User: One residue stands out on this target: a tyrosine on a helical surface, the only one in the chain, which has no phenylalanine or tryptophan at all. What is the target, and what is set against it?

Model: The target is the bacterial small ribosomal subunit protein bS20, and the binder is a nanobody. Structures and binding effects here are all computed; none has been measured, so whether any design really binds is unknown.

User: Here are the two starting sequences, each numbered sequentially along the chain as shown, not by an antibody scheme.
Target, bS20: MANTKQAKKRVRQAEKHRQHNASMRSMLRTYIKKVAAAITTGDQQVALSALREATPVIDSMVNKKIIHRNKAARHKSRLTAHIKKMGEQSSAAASK
Starting nanobody: QVQLQESGGGLVQPGGSLRLSCTASESISSFHVIGWYRQISGKERELVARIFSSVGLIDYSDSVKGRFTITRDNTKNTVYLQMNSLKRGDTAVYYCNAILLRGGELSVIWGQGTQVTVSS

Backbone model:
Amino acid sequence: MANTKQAKKRVRQAEKHRQHNASMRSMLRTYIKKVAAAITTGDQQVALSALREATPVIDSMVNKKIIHRNKAARHKSRLTAHIKKMGEQSSAAASK
Amino acid sequence: QVQLQESGGGLVQPGGSLRLSCTASESISSFHVIGWYRQISGKERELVARIFSSVGLIDYSDSVKGRFTITRDNTKNTVYLQMNSLKRGDTAVYYCNAILLRGGELSVIWGQGTQVTVSS
């Protein structure tokens, strides 16, 4: 069990980094869940506002290398498409 | 250098109540998120409750919904966790957590933790 001081330091730093990342990932999941909930209610403006709030969080997590930019782009693209579809469905329902 | 200081932990009987406090070294109205995690012995830290700065969105874990309430007092830079109907399974170290977004950079701050023990 040589080198105990350096090994303890590495374990503490790894655990701190993991806890920080878990906190940020949990926050991101909540932002995405908020957008999904707003989509379910059918209020396009609430859903757009929720996505607008989530975007800088997503971008910052890419900058910190917590999520890959392709995953971030997929999140934003998928949610944007769902919100745009809300507008099309609302217009179709009103025209009946 | 934002710092978070927890208080209010202790020993309580099942069915009892406690109120935790987390005081920040600067205005909590500027925090993106502030709330509580807990670490049950032998497990990873898990979300308990948190407040998002915008629109008053509050996020609770399913295990505490209806029993715990998170509130904030911006004038005291303090976030509270009211814990009612406590169960033995709520025994954990409770940590205050904040996330700040400044200049496009996320910063994560943790408190030192406060022990809550639910035991008869």
């Amino acid at each position: 069990m040589a080198n105990t001081k350096q090994a303890k330091k590495r374990v503490r730093q790894a655990e701190k980094h993991r806890q920080h990342n878990a906190s940020m990932r949990s926050m991101l999941r909540t932002y995405i869940k908020k957008v999904a909930a707003a989509i379910t209610t059918g209020d396009q403006q609430v859903a757009l506002s929720a996505l607008r709030e989530a975007t800088p969080v997503i971008d910052s997590m890419v900058n910190k290398k917590i999520i890959h930019r392709n995953k971030a782009a997929r999140h934003k693209s998928r949610l944007t498409a769902h919100i745009k579809k809300m507008g099309e469905q609302s217009s179709a329902a009103a025209s009946k | 250098q934002v710092q978070l200081q927890e208080s209010g932990g202790g020993l309580v009987q099942p069915g009892g109540s406690l109120r935790l406090s987390c005081t920040a070294s600067e205005s909590i109205s500027s925090f993106h998120v502030i709330g509580w995690y807990r670490q049950i012995s032998g497990k990873e830290r898990e979300l308990v409750a948190r407040i998002f700065s915008s629109v008053g969105l509050i996020d609770y874990s399913d295990s505490v919904k209806g029993r715990f309430t998170i509130t904030r007092d911006n004038t005291k830079n303090t976030v509270y966790l009211q814990m009612n109907s406590l169960k033995r399974g709520d025994t954990a170290v409770y940590y205050c957590n904040a996330i700040l977004l400044r200049g496009g950079e996320l910063s994560v701050i943790w408190g030192q933790g406060t022990q809550v023990t639910v035991s008869s």

User: So the tyrosine is target Y31. What lies around it in the starting model?

Model: Binder H32 and F52 pack on it. Nearby, binder R50 hydrogen-bonds to target S26 and T30, V33 packs on target M27, and S54 hydrogen-bonds to target E53. CDR3 covers the neighboring stretch, with L101 on target P56 and L106 against target M24, M27 and S60. This design is the first reference.

User: Round one is L57M, in CDR2. L57 packs on target K34. What does methionine do?

Model: Computed binding goes up, so L57M is carried forward. M57 keeps the packing on target K34 and adds target T30. A plausible reason is that methionine's long, unbranched side chain can lie along both residues.

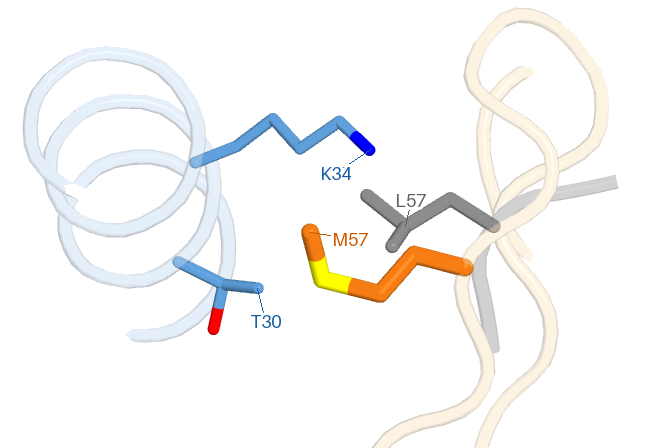
Close-up of L57M, with the old side chain in gray, the new one in orange and target residues T30 and K34 in blue. The close-ups each come from a single predicted structure, whose polar contacts are dashed; some don't hold up in repeat predictions, and the text doesn't count them.

User: Next is R50T, also in CDR2. How much rests on that arginine?

Model: A great deal, it seems: the edit is predicted to be severely damaging, and the reference stays put. R50 hydrogen-bonds to the backbone of target S26 and to the side chains of S26 and T30. The model gives T50 no reliable placement. Threonine is shorter and uncharged, so it probably cannot replace that set of polar contacts.

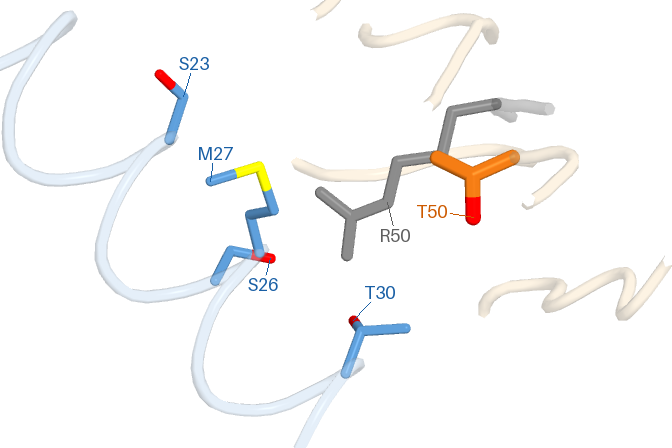
Close-up of R50T beside target residues S23, S26, M27 and T30.

User: Now a pair, V33A/V55I. V33 in CDR1 packs on target M27; V55 in CDR2 packs on target Y31 and E53. One side chain shrinks and the other grows. What happens?

Model: The pair is computed to be unfavorable, by a plain margin, and neither edit is kept. Neither new side chain is placed with confidence, so the contacts can't say which is at fault. Alanine does offer less surface to target M27, which may contribute.

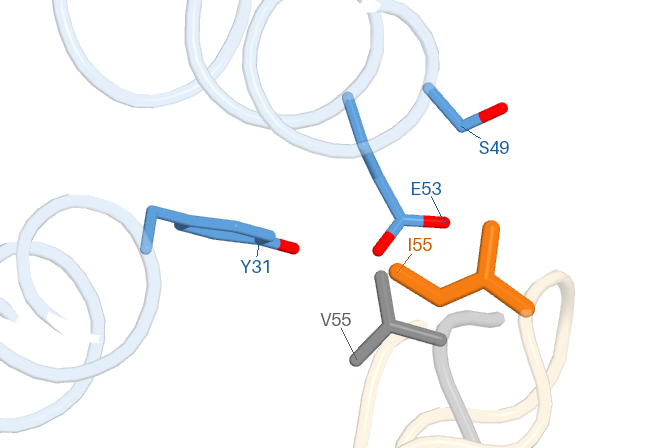
Close-up of V55I, from the V33A/V55I pair, with target residues Y31, S49 and E53.

User: The fourth round is R50G/V108I. It removes the side chain at 50 and enlarges V108, a CDR3 residue on target H20 and M24. Does the larger side chain help?

Model: Computed binding goes down sharply, and the reference is unchanged. G50 has no side chain to hydrogen-bond with target S26 or T30, a likely part of the loss given R50T. The effect of V108I can't be separated, since the model settles on no dependable pose.

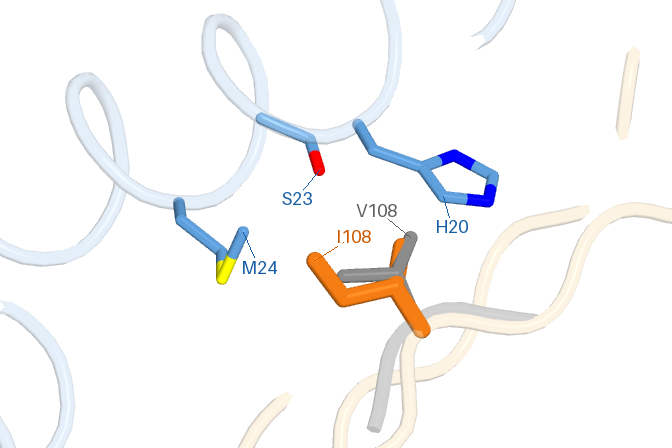
Close-up of V108I, from the R50G/V108I pair, laid onto the earlier design's pose near target residues H20, S23 and M24.

User: V55I returns, this time in S54R/V55I. S54 hydrogen-bonds to target Y31 and E53. Is arginine a fair exchange?

Model: Yes, the pair is predicted to be advantageous, and both edits join the reference. R54 gives up the hydrogen bonds but packs on target E53 and forms a salt bridge with it, a natural match of opposite charges. I55 packs on target Y31, K34 and E53, and its backbone hydrogen-bonds to K34. The credit is shared, though V55I is evidently acceptable in this company.

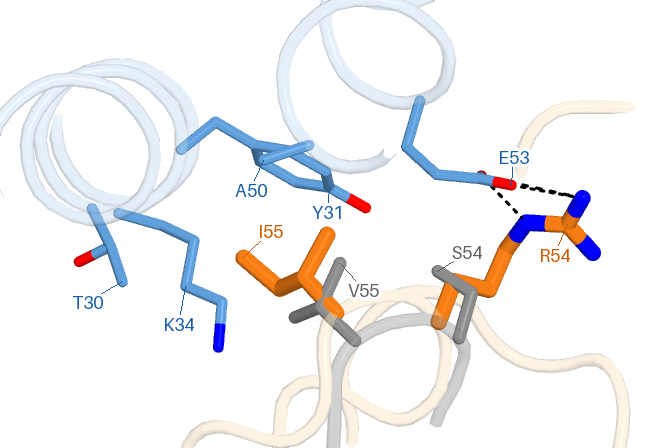
Close-up of S54R/V55I with target residues T30, Y31, K34, A50 and E53.

User: Round six is V108S. Valine's packing on target H20 and M24 is exchanged for a small polar side chain. Which way does it go?

Model: It is computed to be favorable, and V108S is carried forward. The contacts don't readily explain this: S108 makes no steady contact of its own. Elsewhere, binder Y37 gains a hydrogen bond to target S23, while H32 loses its packing on target M27.

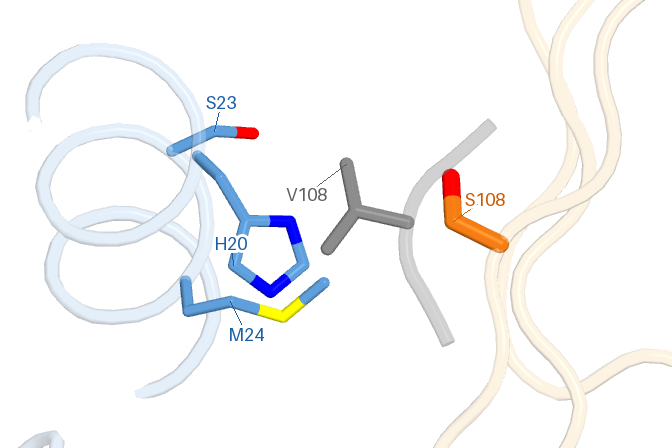
Close-up of V108S with target residues H20, S23 and M24.

User: Next, I99V/L106F in CDR3. I99 packs on target M27. L106 packs on target S60 and M61, and its backbone hydrogen-bonds to S60 and K64. Is an aromatic welcome there?

Model: Not in this pairing: computed binding drops heavily, and the reference holds. V99 still packs on target M27. F106 reaches target M24, M27, V57 and S60, but both backbone hydrogen bonds at 106 disappear. The larger ring may shift the loop, though the two edits are not separated.

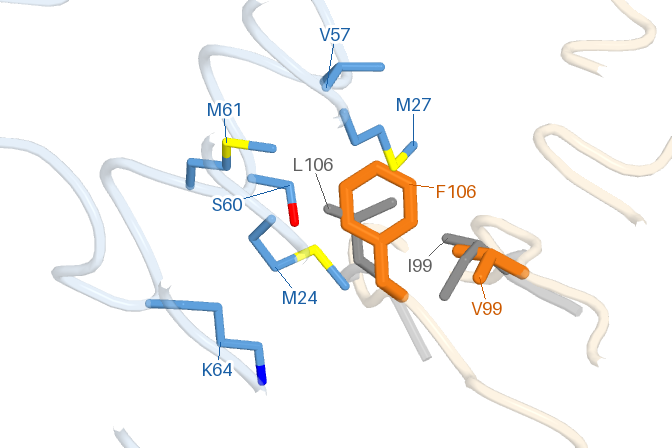
Close-up of I99V/L106F with target residues M24, M27, V57, S60, M61 and K64.

User: What about I55L/L106E? It reshapes one greasy side chain and puts an acid in place of another.

Model: The pair is predicted to be highly damaging and is dropped. Neither side chain has a trustworthy position. Glutamate might have been drawn to target K64, but a charge among target M24, M27 and M61 is probably costly. I55L could also share the blame.

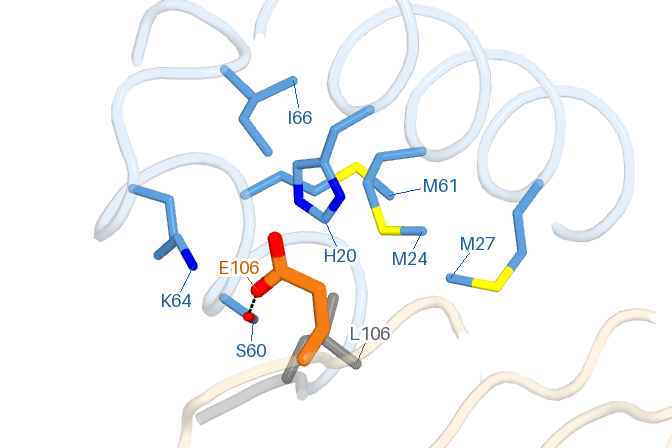
Close-up of L106E, from the I55L/L106E pair, with target residues H20, M24, M27, S60, M61, K64 and I66.

User: I55K comes alone. Target E53 is close by, but so is target K34. Which matters more?

Model: Computed binding goes down by a large amount, so I55 stays. K55 makes only slight contact with target E53 and loses the packing on Y31 and K34, along with its backbone hydrogen bond to K34. Like charge near K34 is a reasonable suspect. New contacts from binder H32 to target Y31 and M27 don't compensate.

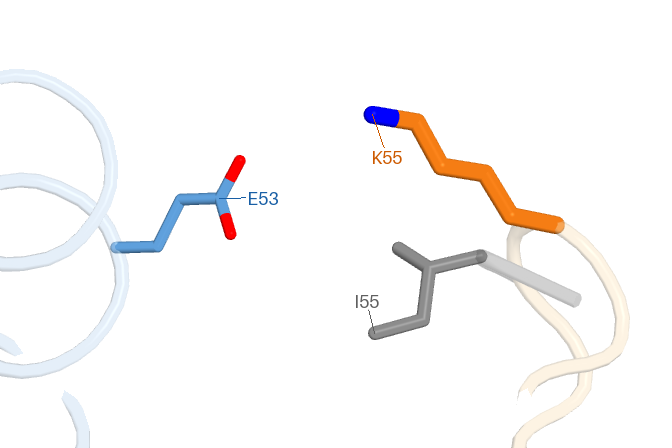
Close-up of I55K beside target residue E53, with the old binder laid onto the new pose.

User: I55N/D59S, then. D59 packs on target T30 and hydrogen-bonds to it. Can smaller polar groups serve at both positions?

Model: The prediction is strongly unfavorable, and the reference remains. N55 has only a light touch on target K34, and S59 has no lasting contact at all. Losing greasy surface at 55 and the hydrogen bond at 59 would both be expected to hurt, but their shares are unknown.

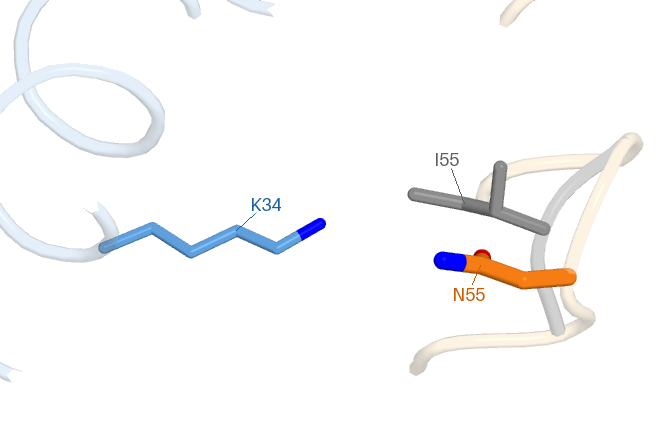
Close-up of I55N, from the I55N/D59S pair, beside target residue K34, with the old binder laid onto the new pose.

User: I55L/D59S keeps the same serine but puts a greasy side chain at 55. Is that enough?

Model: No, it is still computed to be far worse than the reference. L55 packs on target Y31 and K34, but contact with E53 and the backbone hydrogen bond to K34 are gone. S59 again leaves target T30 without its partner, which may be a common weakness of both pairs.

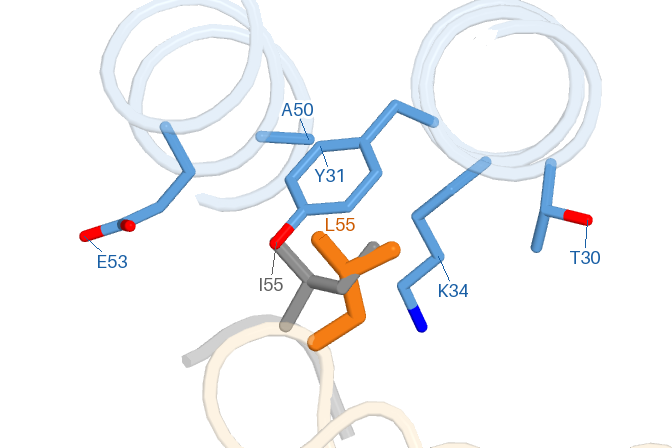
Close-up of I55L, from the I55L/D59S pair, with target residues T30, Y31, K34, A50 and E53.

User: Back to the residue on the tyrosine: F52M. F52 packs on target M27, T30 and Y31. Does methionine do the same job?

Model: By contact it does, yet the edit is predicted to be very damaging and is not kept. M52 packs on the same three target residues. Binder Y37 loses its hydrogen bond to target S23, while R50 gains one to target T30. These contacts don't account for so large a drop.

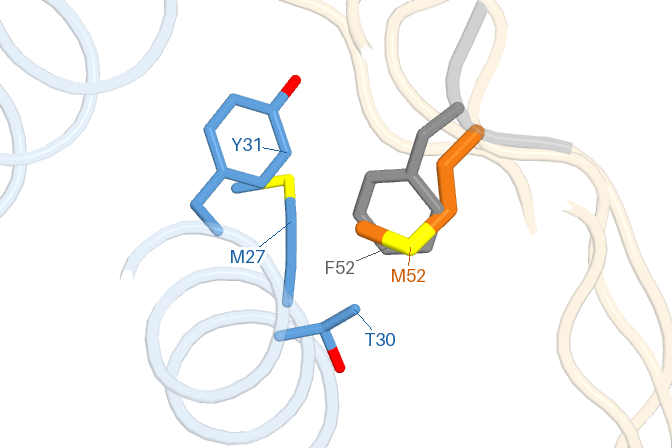
Close-up of F52M with target residues M27, T30 and Y31.

User: V33T/I55L puts a polar group opposite target M27 and leucine at 55 again. What is the result?

Model: Computed binding falls steeply, and both edits are discarded. T33 scarcely meets target M27, L55 only grazes K34 and E53, and R54 no longer packs on E53. Threonine's polarity may suit the methionine poorly, but the pair doesn't isolate it.

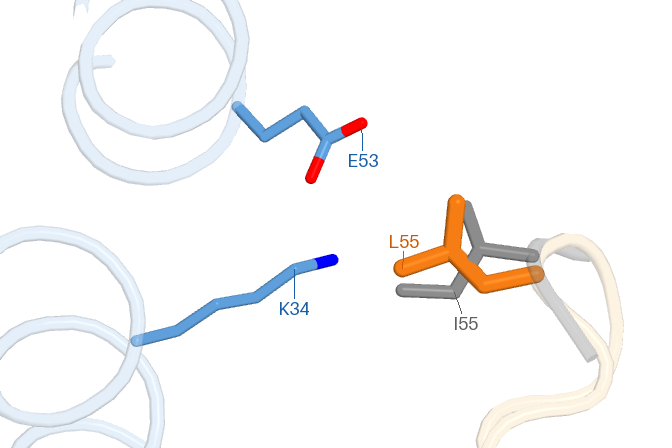
Close-up of I55L, from the V33T/I55L pair, with target residues K34 and E53, the old binder laid onto the new pose.

User: V33W/R54Y goes the other way in size at 33, and replaces the arginine that pairs with target E53. Any better?

Model: It is computed to be strongly unfavorable, so V33 and R54 both stay. The model commits to no clear position for either side chain. Tyrosine carries no charge to pair with target E53, and tryptophan may be too bulky beside M27; which counts for more is open.

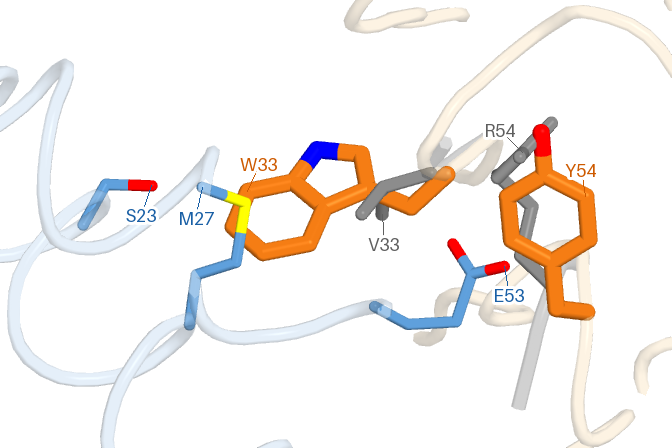
Close-up of V33W/R54Y, laid onto the earlier design's pose, with target residues S23, M27 and E53.

User: I55Y/L101I sets a tyrosine near the target's own. L101 packs on target P56. Do the aromatics help?

Model: Not overall: the pair is predicted to be far inferior to the reference. Y55 keeps the packing on target Y31, K34 and E53 and hydrogen-bonds to the backbone of A50, while I101 adds V57 and S60 to P56. Against that, the backbone hydrogen bond from 55 to K34 is lost, as is binder E44's salt bridge with target R18. Those losses may outweigh the gains.

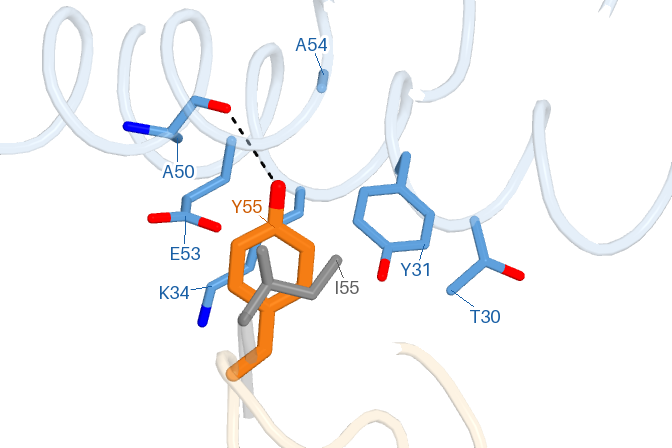
Close-up of I55Y, from the I55Y/L101I pair, with target residues T30, Y31, K34, A50, E53 and A54.

User: R54L/I55T swaps the characters of two neighbors, charged to greasy and greasy to more polar. Does it hold?

Model: It doesn't; computed binding goes down markedly, and the reference stands. No convincing pose emerges. Leucine cannot form the salt bridge with target E53, a likely cost, while the share due to I55T is unresolved.

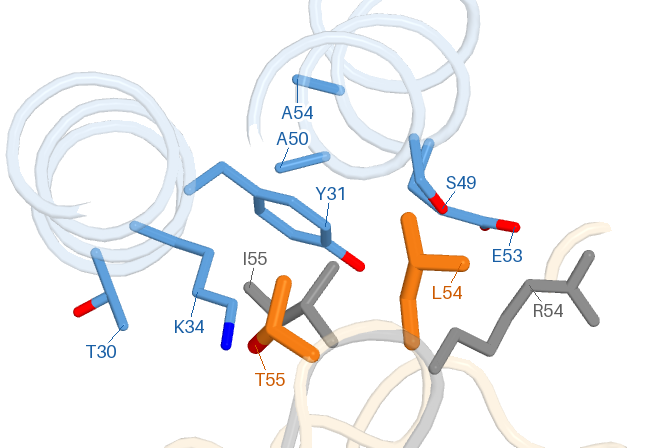
Close-up of R54L/I55T, laid onto the earlier design's pose, with target residues T30, Y31, K34, S49, A50, E53 and A54.

User: F52A/G56N trims the phenylalanine to almost nothing and gives a side chain to G56, which has no steady contact. What is predicted?

Model: The pair is computed to be favorable, and both edits enter the reference. A52 only brushes target T30 and Y31, but the backbone of N56 gains a hydrogen bond to K34, and binder R45 regains contact with target Q19. The new polar contacts may help. The edits aren't separated, but a large side chain at 52 is clearly not essential here.

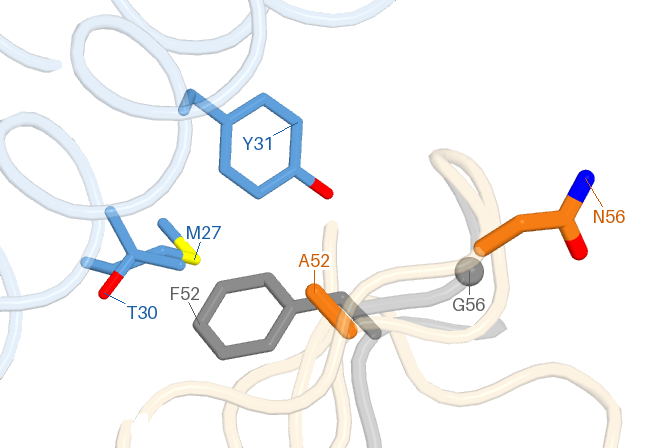
Close-up of F52A/G56N with target residues M27, T30 and Y31.

User: And S107T, a small change in CDR3 where S107 lies near target M24?

Model: It is predicted to be tolerated, with computed binding about level, so S107 is retained. T107 has slight contact with target H20 and M24, and binder R45 loses a hydrogen bond to target Q19. A residue so lightly engaged would be expected to matter little.

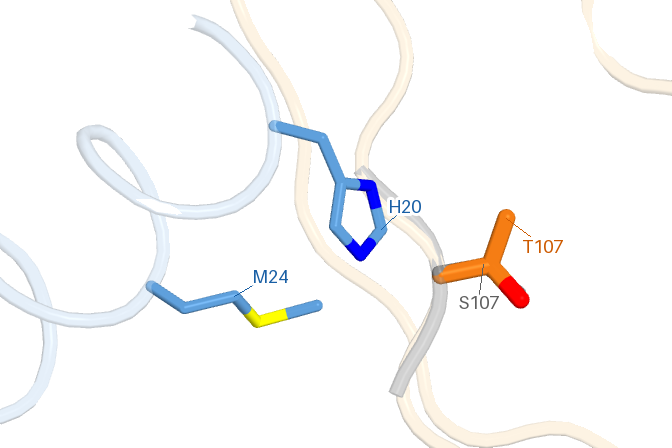
Close-up of S107T with target residues H20 and M24.

User: Which design is best overall, then?

Model: The reference from F52A/G56N, which also carries L57M, S54R/V55I and V108S. Its computed binding is far better than the starting design's.
Best design: QVQLQESGGGLVQPGGSLRLSCTASESISSFHVIGWYRQISGKERELVARIASRINMIDYSDSVKGRFTITRDNTKNTVYLQMNSLKRGDTAVYYCNAILLRGGELSSIWGQGTQVTVSS

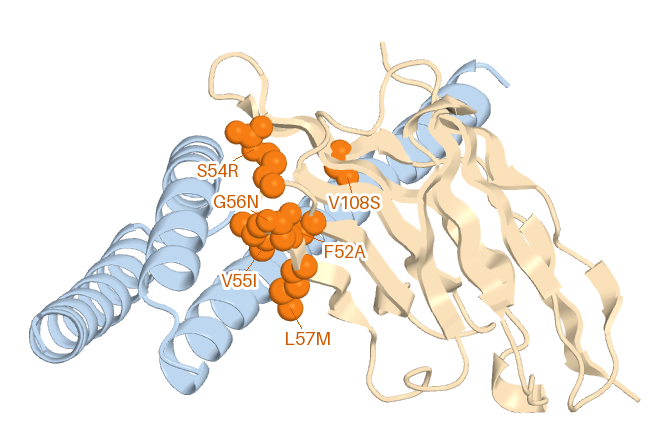
The whole final complex, with the target in pale blue, the binder in pale orange and the side chains that differ from the start as orange spheres.

User: What does this target want from a binder?

Model: The predictions favor arginine at 50, hydrogen-bonded to target S26 and T30; threonine alone was strongly unfavorable there. They favor isoleucine at 55, packed on target Y31, K34, A50 and E53. Lysine alone failed badly at 55, and leucine, asparagine, tyrosine and threonine fared badly too, though always with a second edit.

At 54, arginine suits the acidic target E53, and both uncharged replacements came in losing pairs. Methionine at 57 suits target T30, K33 and K34. Aspartate at 59 looks worth keeping, since it hydrogen-bonds to T30 and forms a salt bridge with K33 in the final model, but serine was tried only alongside changes at 55.

Facing target M24, M27 and S60, the predictions favor a medium-sized greasy set: V33, I99 and L106. Changes there lost, but never alone. L101 on target P56 fits the same pattern, with the same doubt. At 108, small and polar serine is preferred to valine; in the final model it hydrogen-bonds to target S23, and its backbone to H20.

At the edge, binder E44 pairs with target R18 and R45 with Q19; neither was varied. Position 52 is the caution: methionine kept the contacts and lost, while alanine gave most of them up and won alongside G56N. More contact is not always better. What to avoid is losing the polar anchor at 50, placing positive charge at 55, or giving up the charge pairing with E53.